A minibinder against a DUF1868 domain-containing protein

The starting design is a 68-residue minibinder with three helices, set against a DUF1868 domain-containing protein from Alphaproteobacteria. Nothing here is measured in a lab: the structures, and the effect of each mutation, are computed predictions.

Target sequence: MATFRPDPMRFLTGADAETSRPKAISDPGQGGKFTPNGEVLPFPGNTVLCHIDPASDVHAALCDMQDEIRQSGFGALFTYLPPASLHMTVFQGIAPDERNWPADIPVEATRDEVTAAFRQRLDGQDLPSTRRVCARGLYGGHSLTLEGADEIEEARLRATRVSLRELTGLRQDHFDTYTFHVTLAYLLRWLDVAEAADLLSFSDELFARYADRLAVIELGPLELCTFEHMHHFEPVAYLTRAASS

Starting binder: MSVDDLMKELKDKYGNPSKEEMKEALDYLKENYGFDFSSRIDYKKMTSDDFIKAVKKLLQDIFQNPFI

Computed backbone of the complex, before any changes:
Amino acid sequence: MATFRPDPMRFLTGADAETSRPKAISDPGQGGKFTPNGEVLPFPGNTVLCHIDPASDVHAALCDMQDEIRQSGFGALFTYLPPASLHMTVFQGIAPDERNWPADIPVEATRDEVTAAFRQRLDGQDLPSTRRVCARGLYGGHSLTLEGADEIEEARLRATRVSLRELTGLRQDHFDTYTFHVTLAYLLRWLDVAEAADLLSFSDELFARYADRLAVIELGPLELCTFEHMHHFEPVAYLTRAASS
Amino acid sequence: MSVDDLMKELKDKYGNPSKEEMKEALDYLKENYGFDFSSRIDYKKMTSDDFIKAVKKLLQDIFQNPFI
């Protein structure tokens, strides 16, 4: 089954939405991740991810891409994630807008209580270590889409997701069709069709210039993280053990 | 594809669905699109109109959050 992602033209124009703003964007206290001015909002949760190594050539390429978008005529359309936060989510945890909850954990449990339960269940599990992925495109000017570097790496990532689902008990609405990605920025408003078309042309041209630098990305260790907002993901456990971690 | 396209496809196959057809529609979404709403919808307690609205809302949620 192919991975799922909506048509980027439809996402950018809000064509499948009934809201005046992208879901991530709201006034304070209204459940969004950022204000319309791009200020990060409280949004506490947990997740399983790999950070992009800040010392890597890939990290430098992602930062250069963020700078090119920021300095373009499209720069004001987005709020940008801090370079230190750049990561690939492997398996989403709980969050304020999360529609799913572990069936065997009471709904009144705190984020930290859920995280402690996950940490205990994941302790000592033989999960794969470093993975290799490759970039396939820049979705909508803001999210780098990724796949396993080959069929074996892709199957390994999908198997890791199955293990995480079974161990956490957390079900997801499009589990099998999840698209791996690195978010560079979040869209602040819906675009009209002409703006969206111009952005998509820019996005494709930008990706083409960086594709060789993103052809093979070595993932860091798998981390169980907590977060208070989208600017920082705090490792509370390393789920794959490298000699230097 | 769009939410409206998917909803039209479902309505063409399962317009005014019985309880058995509600289960078939959920299985169809899972098997053909990977959308597993079986834990989110208690279709046995819904009218056909309520079922259709609930499925549409869940599809809209997915299409509004492509990368979270």

The binder rests mostly on target loops. In its own middle loop, Phe35 lies against target Phe4 and His174, Asp36 makes a main-chain hydrogen bond with target Asp173, and Arg40 forms a salt bridge with that same aspartate. From the third helix, Ile62 and Phe63 also meet target Phe4, while Val3, in the first helix, holds target Asp16. The binder's tail puts Pro66 on target Pro6 and Phe11, and Phe67 by target Tyr139 and His181. Each trial mutates the reference, meaning the best design so far.

Trial 1. Gln60 to Val leaves predicted binding about the same. This third-helix position trades a hydrogen bond to target Glu18 for simple packing against it, and binder Ile62 loses touch with target His174. The hydrogen bond seems dispensable, and the starting design remains the reference.

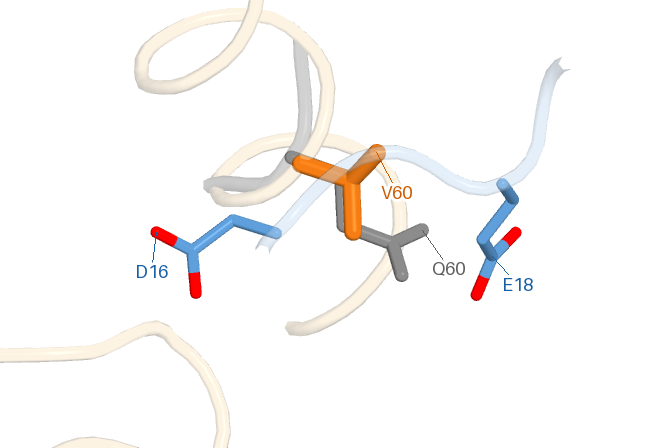
Gln60 to Val near target Asp16 and Glu18, with the old side chain gray, the new one orange and target residues blue. Only one of the repeated predictions is pictured each time, with dashes for its possible hydrogen bonds; the text counts only contacts that most of the models share.

Trial 2. Phe35 to Leu is predicted to weaken binding greatly. The ring's contacts with target Phe4 and His174 disappear, and leucine only grazes target Asp173, although binder Ile68 now reaches target His174. Being hydrophobic is apparently not enough here; the two target rings probably favor a broad, flat partner.

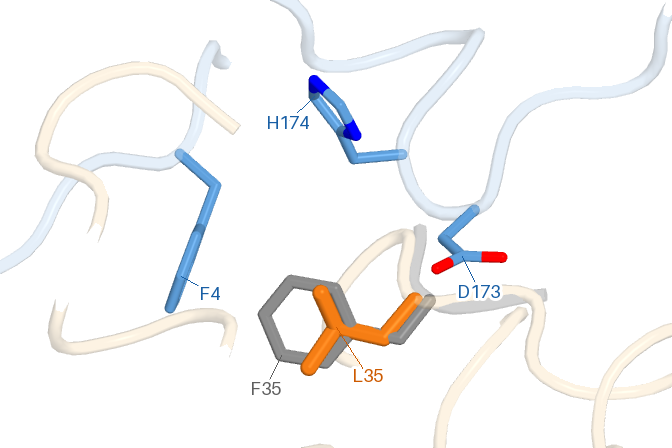
Phe35 to Leu, with target Phe4, Asp173 and His174.

Trial 3. Tyr33 to Asn, Phe35 to Tyr, Arg40 to Gln and Asp61 to Tyr together rank far lower. The binder can no longer be placed reliably, so there are no new contacts to read. Tyr33 and Asp61 hardly reach the target in the reference, which casts suspicion on the altered Phe35 ring or the removal of Arg40's salt bridge, but the four mutations cannot be separated.

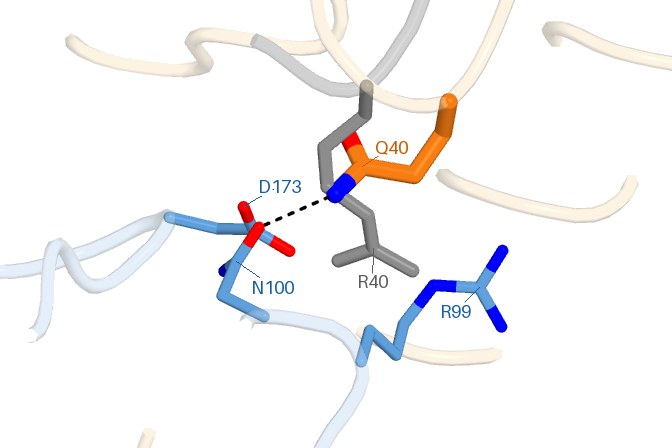
Arg40 to Gln, with target Arg99, Asn100 and Asp173.

Trial 4. Leu58 to Arg is predicted to strengthen binding and gives a new reference. Leucine, on the third helix, has no lasting contact with the target, whereas the long, positive arginine forms a salt bridge with target Asp173. Binder Arg40 gives up its own bridge to that aspartate and no longer sits close to target Arg99. The benefit may come from pairing the acid without bringing two positive charges together.

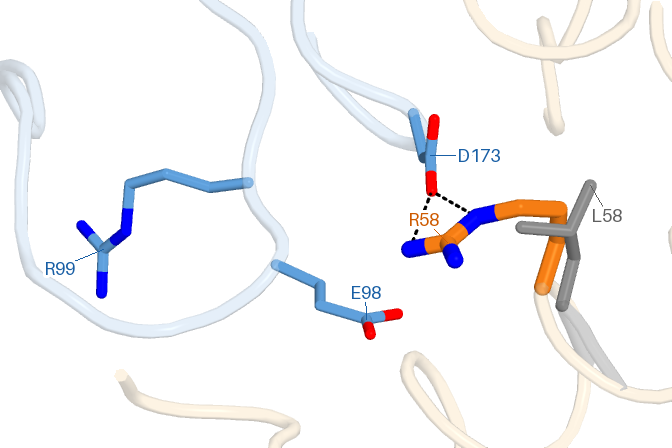
Leu58 to Arg, with target Glu98, Arg99 and Asp173.

Trial 5. With Phe35 to Glu, the modelled interface deteriorates sharply. Glutamate hydrogen-bonds to target His174 but abandons target Phe4, as does binder Met1. Next door, binder Asp36 loses its main-chain bond to target Asp173, which suggests that a charge in place of the ring also unsettles the surrounding loop.

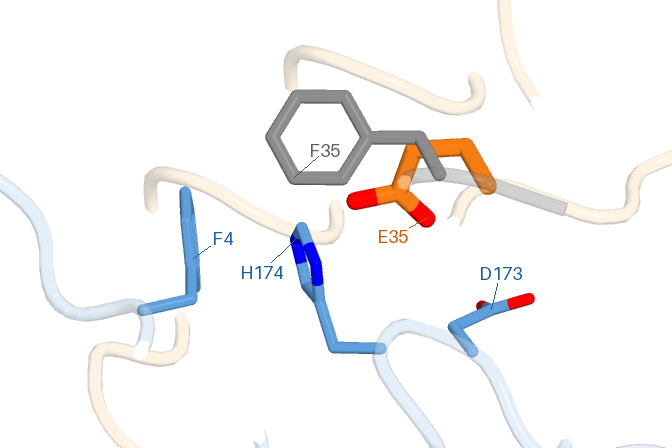
Phe35 to Glu beside target Phe4, Asp173 and His174.

Trial 6. Tyr33 to Glu, Phe63 to Ser, Gln64 to Arg and Phe67 to Asn bring a large predicted loss, with no trustworthy placement of the binder. In the reference, Phe63 covers target Phe4 and Asp16, Gln64 meets target Ala17, and Phe67 lies across the patch around target His181. Stripping nonpolar cover from target Phe4 is a plausible cause, though no single mutation can be blamed.

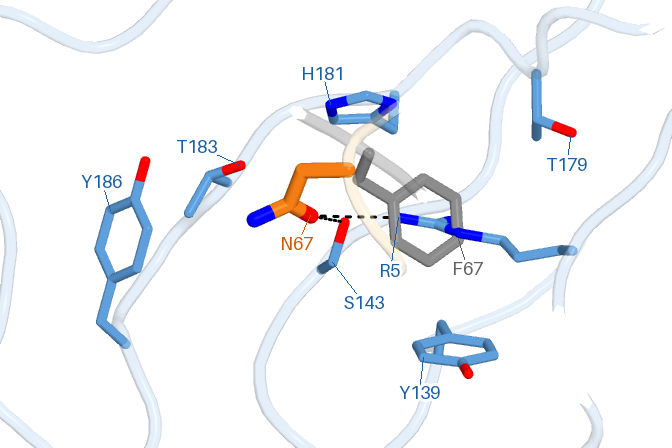
Phe67 to Asn among target residues including Arg5, Tyr139 and His181.

Trial 7. Asp4 to Ala, Ser39 to Gln, Arg40 to Ser and Gln60 to Ala rank level with the reference and are not kept. Binder position 4 stays off the interface. Gln39 keeps the contact with target Arg171 and adds target Asn100, Ser40 hydrogen-bonds to target Asp173, and Ala60 gives up the bond to target Glu18. Either these exchanges matter little or they cancel.

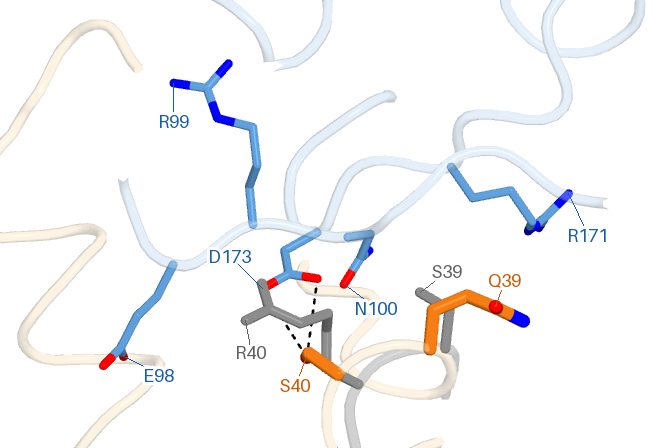
Arg40 to Ser and Ser39 to Gln, with target residues including Asn100, Arg171 and Asp173.

Trial 8. Ser39 to Tyr and Ile68 to Asn give a predicted gain, and both are carried forward. Where serine touches only target Arg171, tyrosine lies along target Arg171 and Gln172 and hydrogen-bonds to both the backbone and side chain of target Asp173. At the binder's tip, Asn68 turns a glancing contact with target Gln92 into a hydrogen bond. Tyrosine's mix of ring and hydroxyl seems well suited to this polar loop, but either mutation could be responsible.

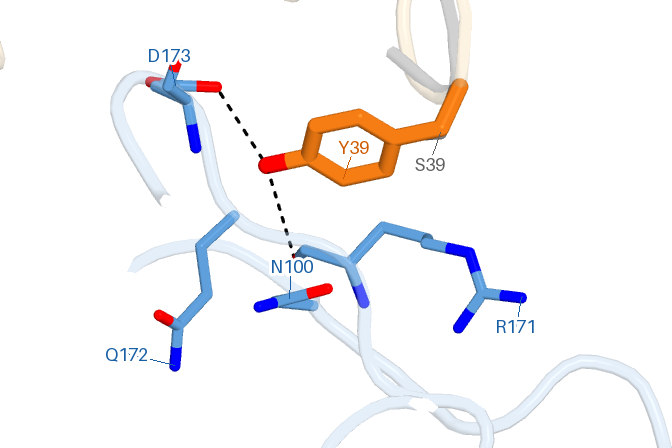
Ser39 to Tyr, with target Asn100, Arg171, Gln172 and Asp173.

Trial 9. Asp61 to Asn makes no appreciable difference to the ranking, so the reference stands. The aspartate, on the third helix, forms a salt bridge with target Lys23 but also sits near the like-charged target Glu98. Neutral asparagine only brushes both, so an attraction and a repulsion probably vanish together.

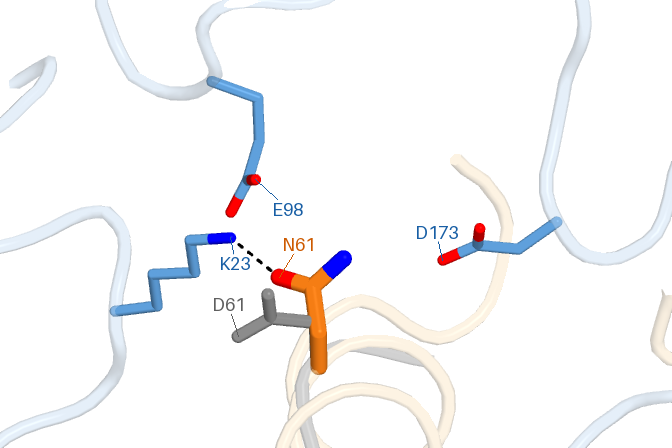
Asp61 to Asn, with target Lys23, Glu98 and Asp173.

Trial 10. Phe37 to Tyr and Arg58 to Tyr are predicted to weaken binding. Either ring at position 37 rests on target Asp173. Arg58, however, bridges both target Glu98 and Asp173 in the reference, and its replacement makes no consistent contact. Removing a positive charge from between two acids is the likelier explanation, although the mutations are not tested apart.

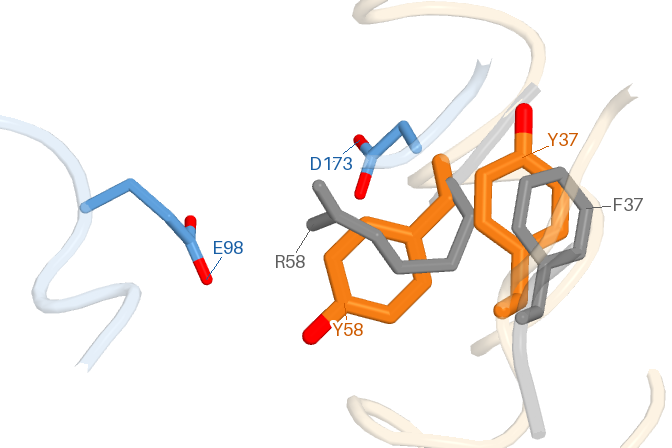
Arg58 to Tyr and Phe37 to Tyr, with target Glu98 and Asp173.

Trial 11. The combination of Tyr39 to Asn, Arg40 to Tyr, Gln60 to His and Phe67 to His ranks lower. Asn39 keeps only target Arg171, dropping the hydrogen bonds to target Asp173, and Tyr40 exchanges a salt bridge with target Glu98 for contacts around target Asn100. His60 bonds to the backbone of target Asp16, while His67 leaves target Tyr139 for target Thr183 and Tyr186. These new contacts apparently do not repay the losses, among which Tyr39's may matter most.

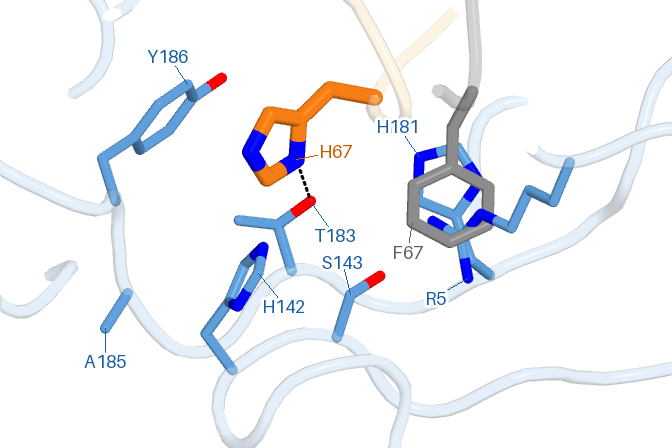
Phe67 to His among target residues including His181, Thr183 and Tyr186.

Trial 12. Val3 to Leu with Tyr39 to Arg produces a predicted loss. Leucine holds target Asp16 just as valine does, which points toward position 39. There, arginine finds the backbone of target Gly169 but forfeits the hydrogen bonds to target Asp173 and places a positive charge beside target Arg171, probably a poor trade.

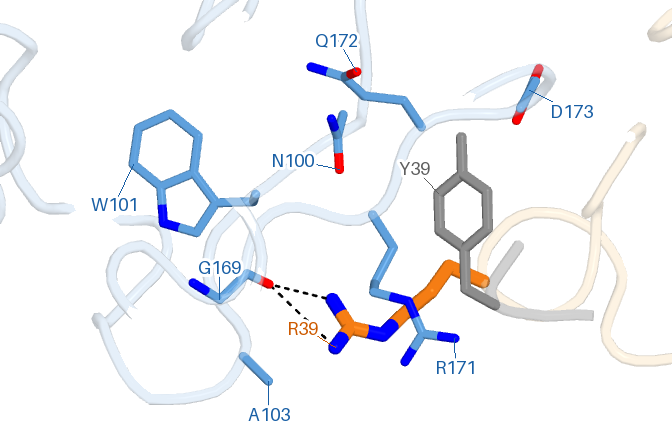
Tyr39 to Arg, with target residues including Gly169, Arg171 and Asp173.

Trial 13. With Leu6 to Ile, Gln60 to Val, Asp61 to Asn and Phe67 to Asp, the modelled interface improves, and all four enter the reference. Ile6 has no stable target contact, Val60 leans on target Glu18, and Asn61 hydrogen-bonds to target Lys23. Asp67 keeps only target His181 from phenylalanine's broad footprint, while the backbone of binder Pro66 gains a hydrogen bond to target Arg5. The mutations at 60 and 61 are each neutral in earlier trials, so a better-seated tail is one possibility, but the contacts do not clearly explain the gain.

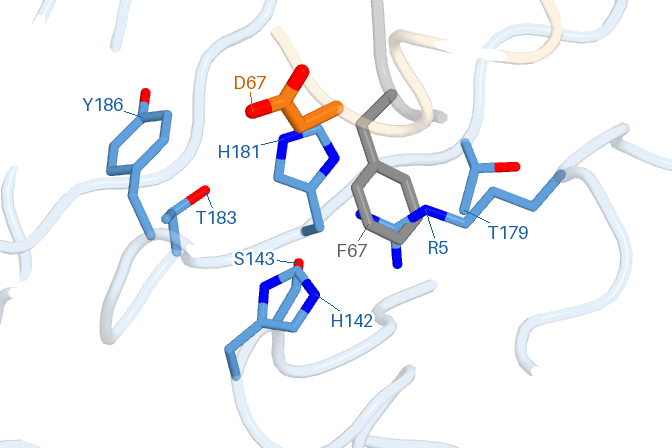
Phe67 to Asp among target residues including Arg5, Ser143 and His181.

Trial 14. Arg58 to Glu and Asn68 to Asp rank lower. Reversing the charge at 58 replaces the bridges to target Glu98 and Asp173 with one to target Arg99, and leaves an acid close to target Asp173. Asp68 gains a salt bridge to target Lys33 and a backbone bond to target Gln92. Since those look favorable, the reversal is the more probable cause.

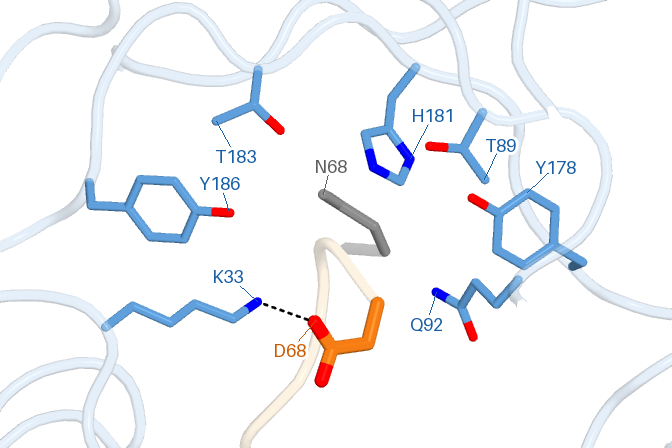
Asn68 to Asp, with target residues including Lys33, Gln92 and Tyr178.

Trial 15. Lys30 to Met leaves the ranking essentially unchanged and is not kept. This second-helix position is peripheral, skimming target Met1 before and target Asp176 after. Binder Asp36 and Ser38 pick up polar contacts with target Arg171, to no evident benefit.

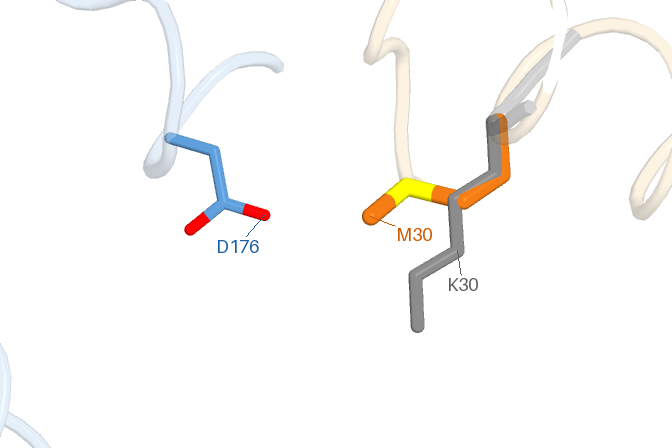
Lys30 to Met, with target Asp176.

Trial 16. After Asn61 to Val and Ile62 to Val, predicted binding holds steady, and the reference stays. Val61 swaps the hydrogen bond to target Lys23 for packing against target Glu98. Val62, though a carbon smaller than isoleucine, still reaches target Phe4, Asp173 and His174, which may be why it is tolerated.

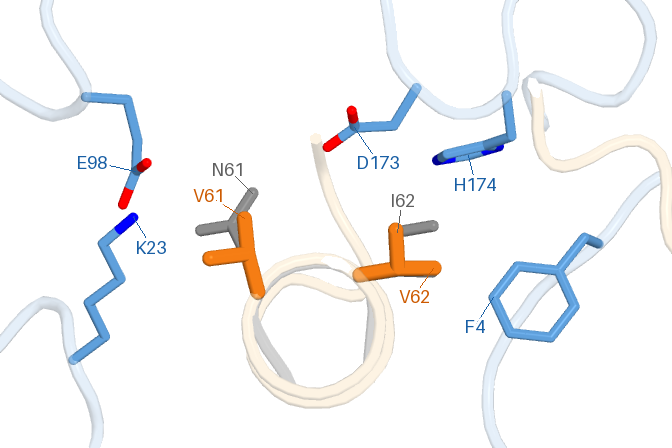
Ile62 to Val and Asn61 to Val, with target Phe4, Lys23, Glu98, Asp173 and His174.

Trial 17. Phe35 to Gln and Asp67 to Phe are predicted to weaken binding. Gln35 makes only faint contact with target Phe4 and His174, in keeping with the other losses at this position. The restored Phe67 recovers much of its patch, including target Tyr139, but binder Pro66 loses its bond to target Arg5. Both mutations may contribute.

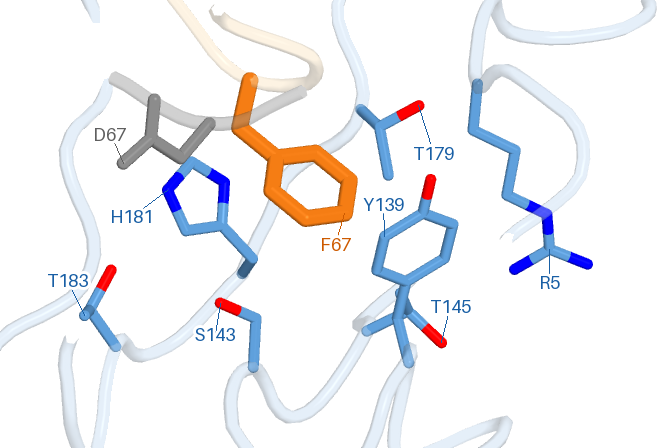
Asp67 to Phe among target residues including Arg5, Tyr139 and His181.

The best design overall is that of trial 13, which ranks far higher than the start and has a confidently predicted interface. It carries Leu6 to Ile, Ser39 to Tyr, Leu58 to Arg, Gln60 to Val, Asp61 to Asn, Phe67 to Asp and Ile68 to Asn.

Final binder: MSVDDIMKELKDKYGNPSKEEMKEALDYLKENYGFDFSYRIDYKKMTSDDFIKAVKKRLVNIFQNPDN

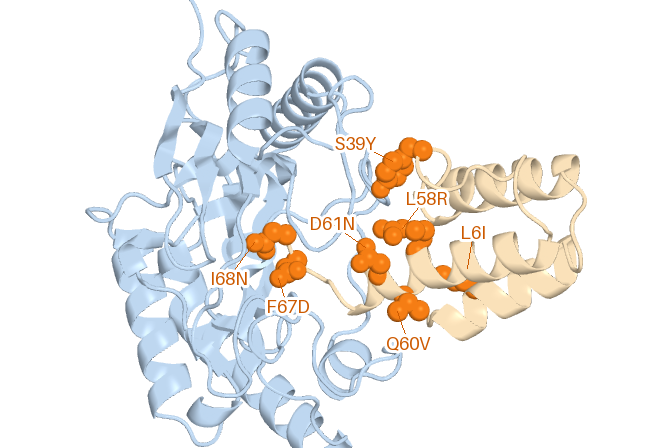
The final complex, with the target pale blue, the binder pale orange and side chains that differ from the start as orange spheres.

The predictions favor a binder that serves two neighboring sites. Target Phe4 and His174 take a nonpolar cluster built from binder Phe35, Ile62 and Phe63. Phenylalanine is preferred at 35, where every design with a replacement ranks lower, while 62 also accepts valine. The acidic site, target Glu98 and Asp173, favors a long positive side chain at binder position 58, and arginine there is the only gain traced to a single mutation. Tyrosine at 39 appears to reinforce this site through packing and hydrogen bonds, although the evidence comes from combined mutations.

Elsewhere the predictions are more permissive. Binder positions 30, 60 and 61 accept quite different side chains, and 67 needs no aromatic ring, however extensive its contacts look. The things to avoid are an aliphatic or polar substitute for Phe35 and, less certainly, an uncharged or acidic residue at 58, or a positive charge at 39 beside target Arg171.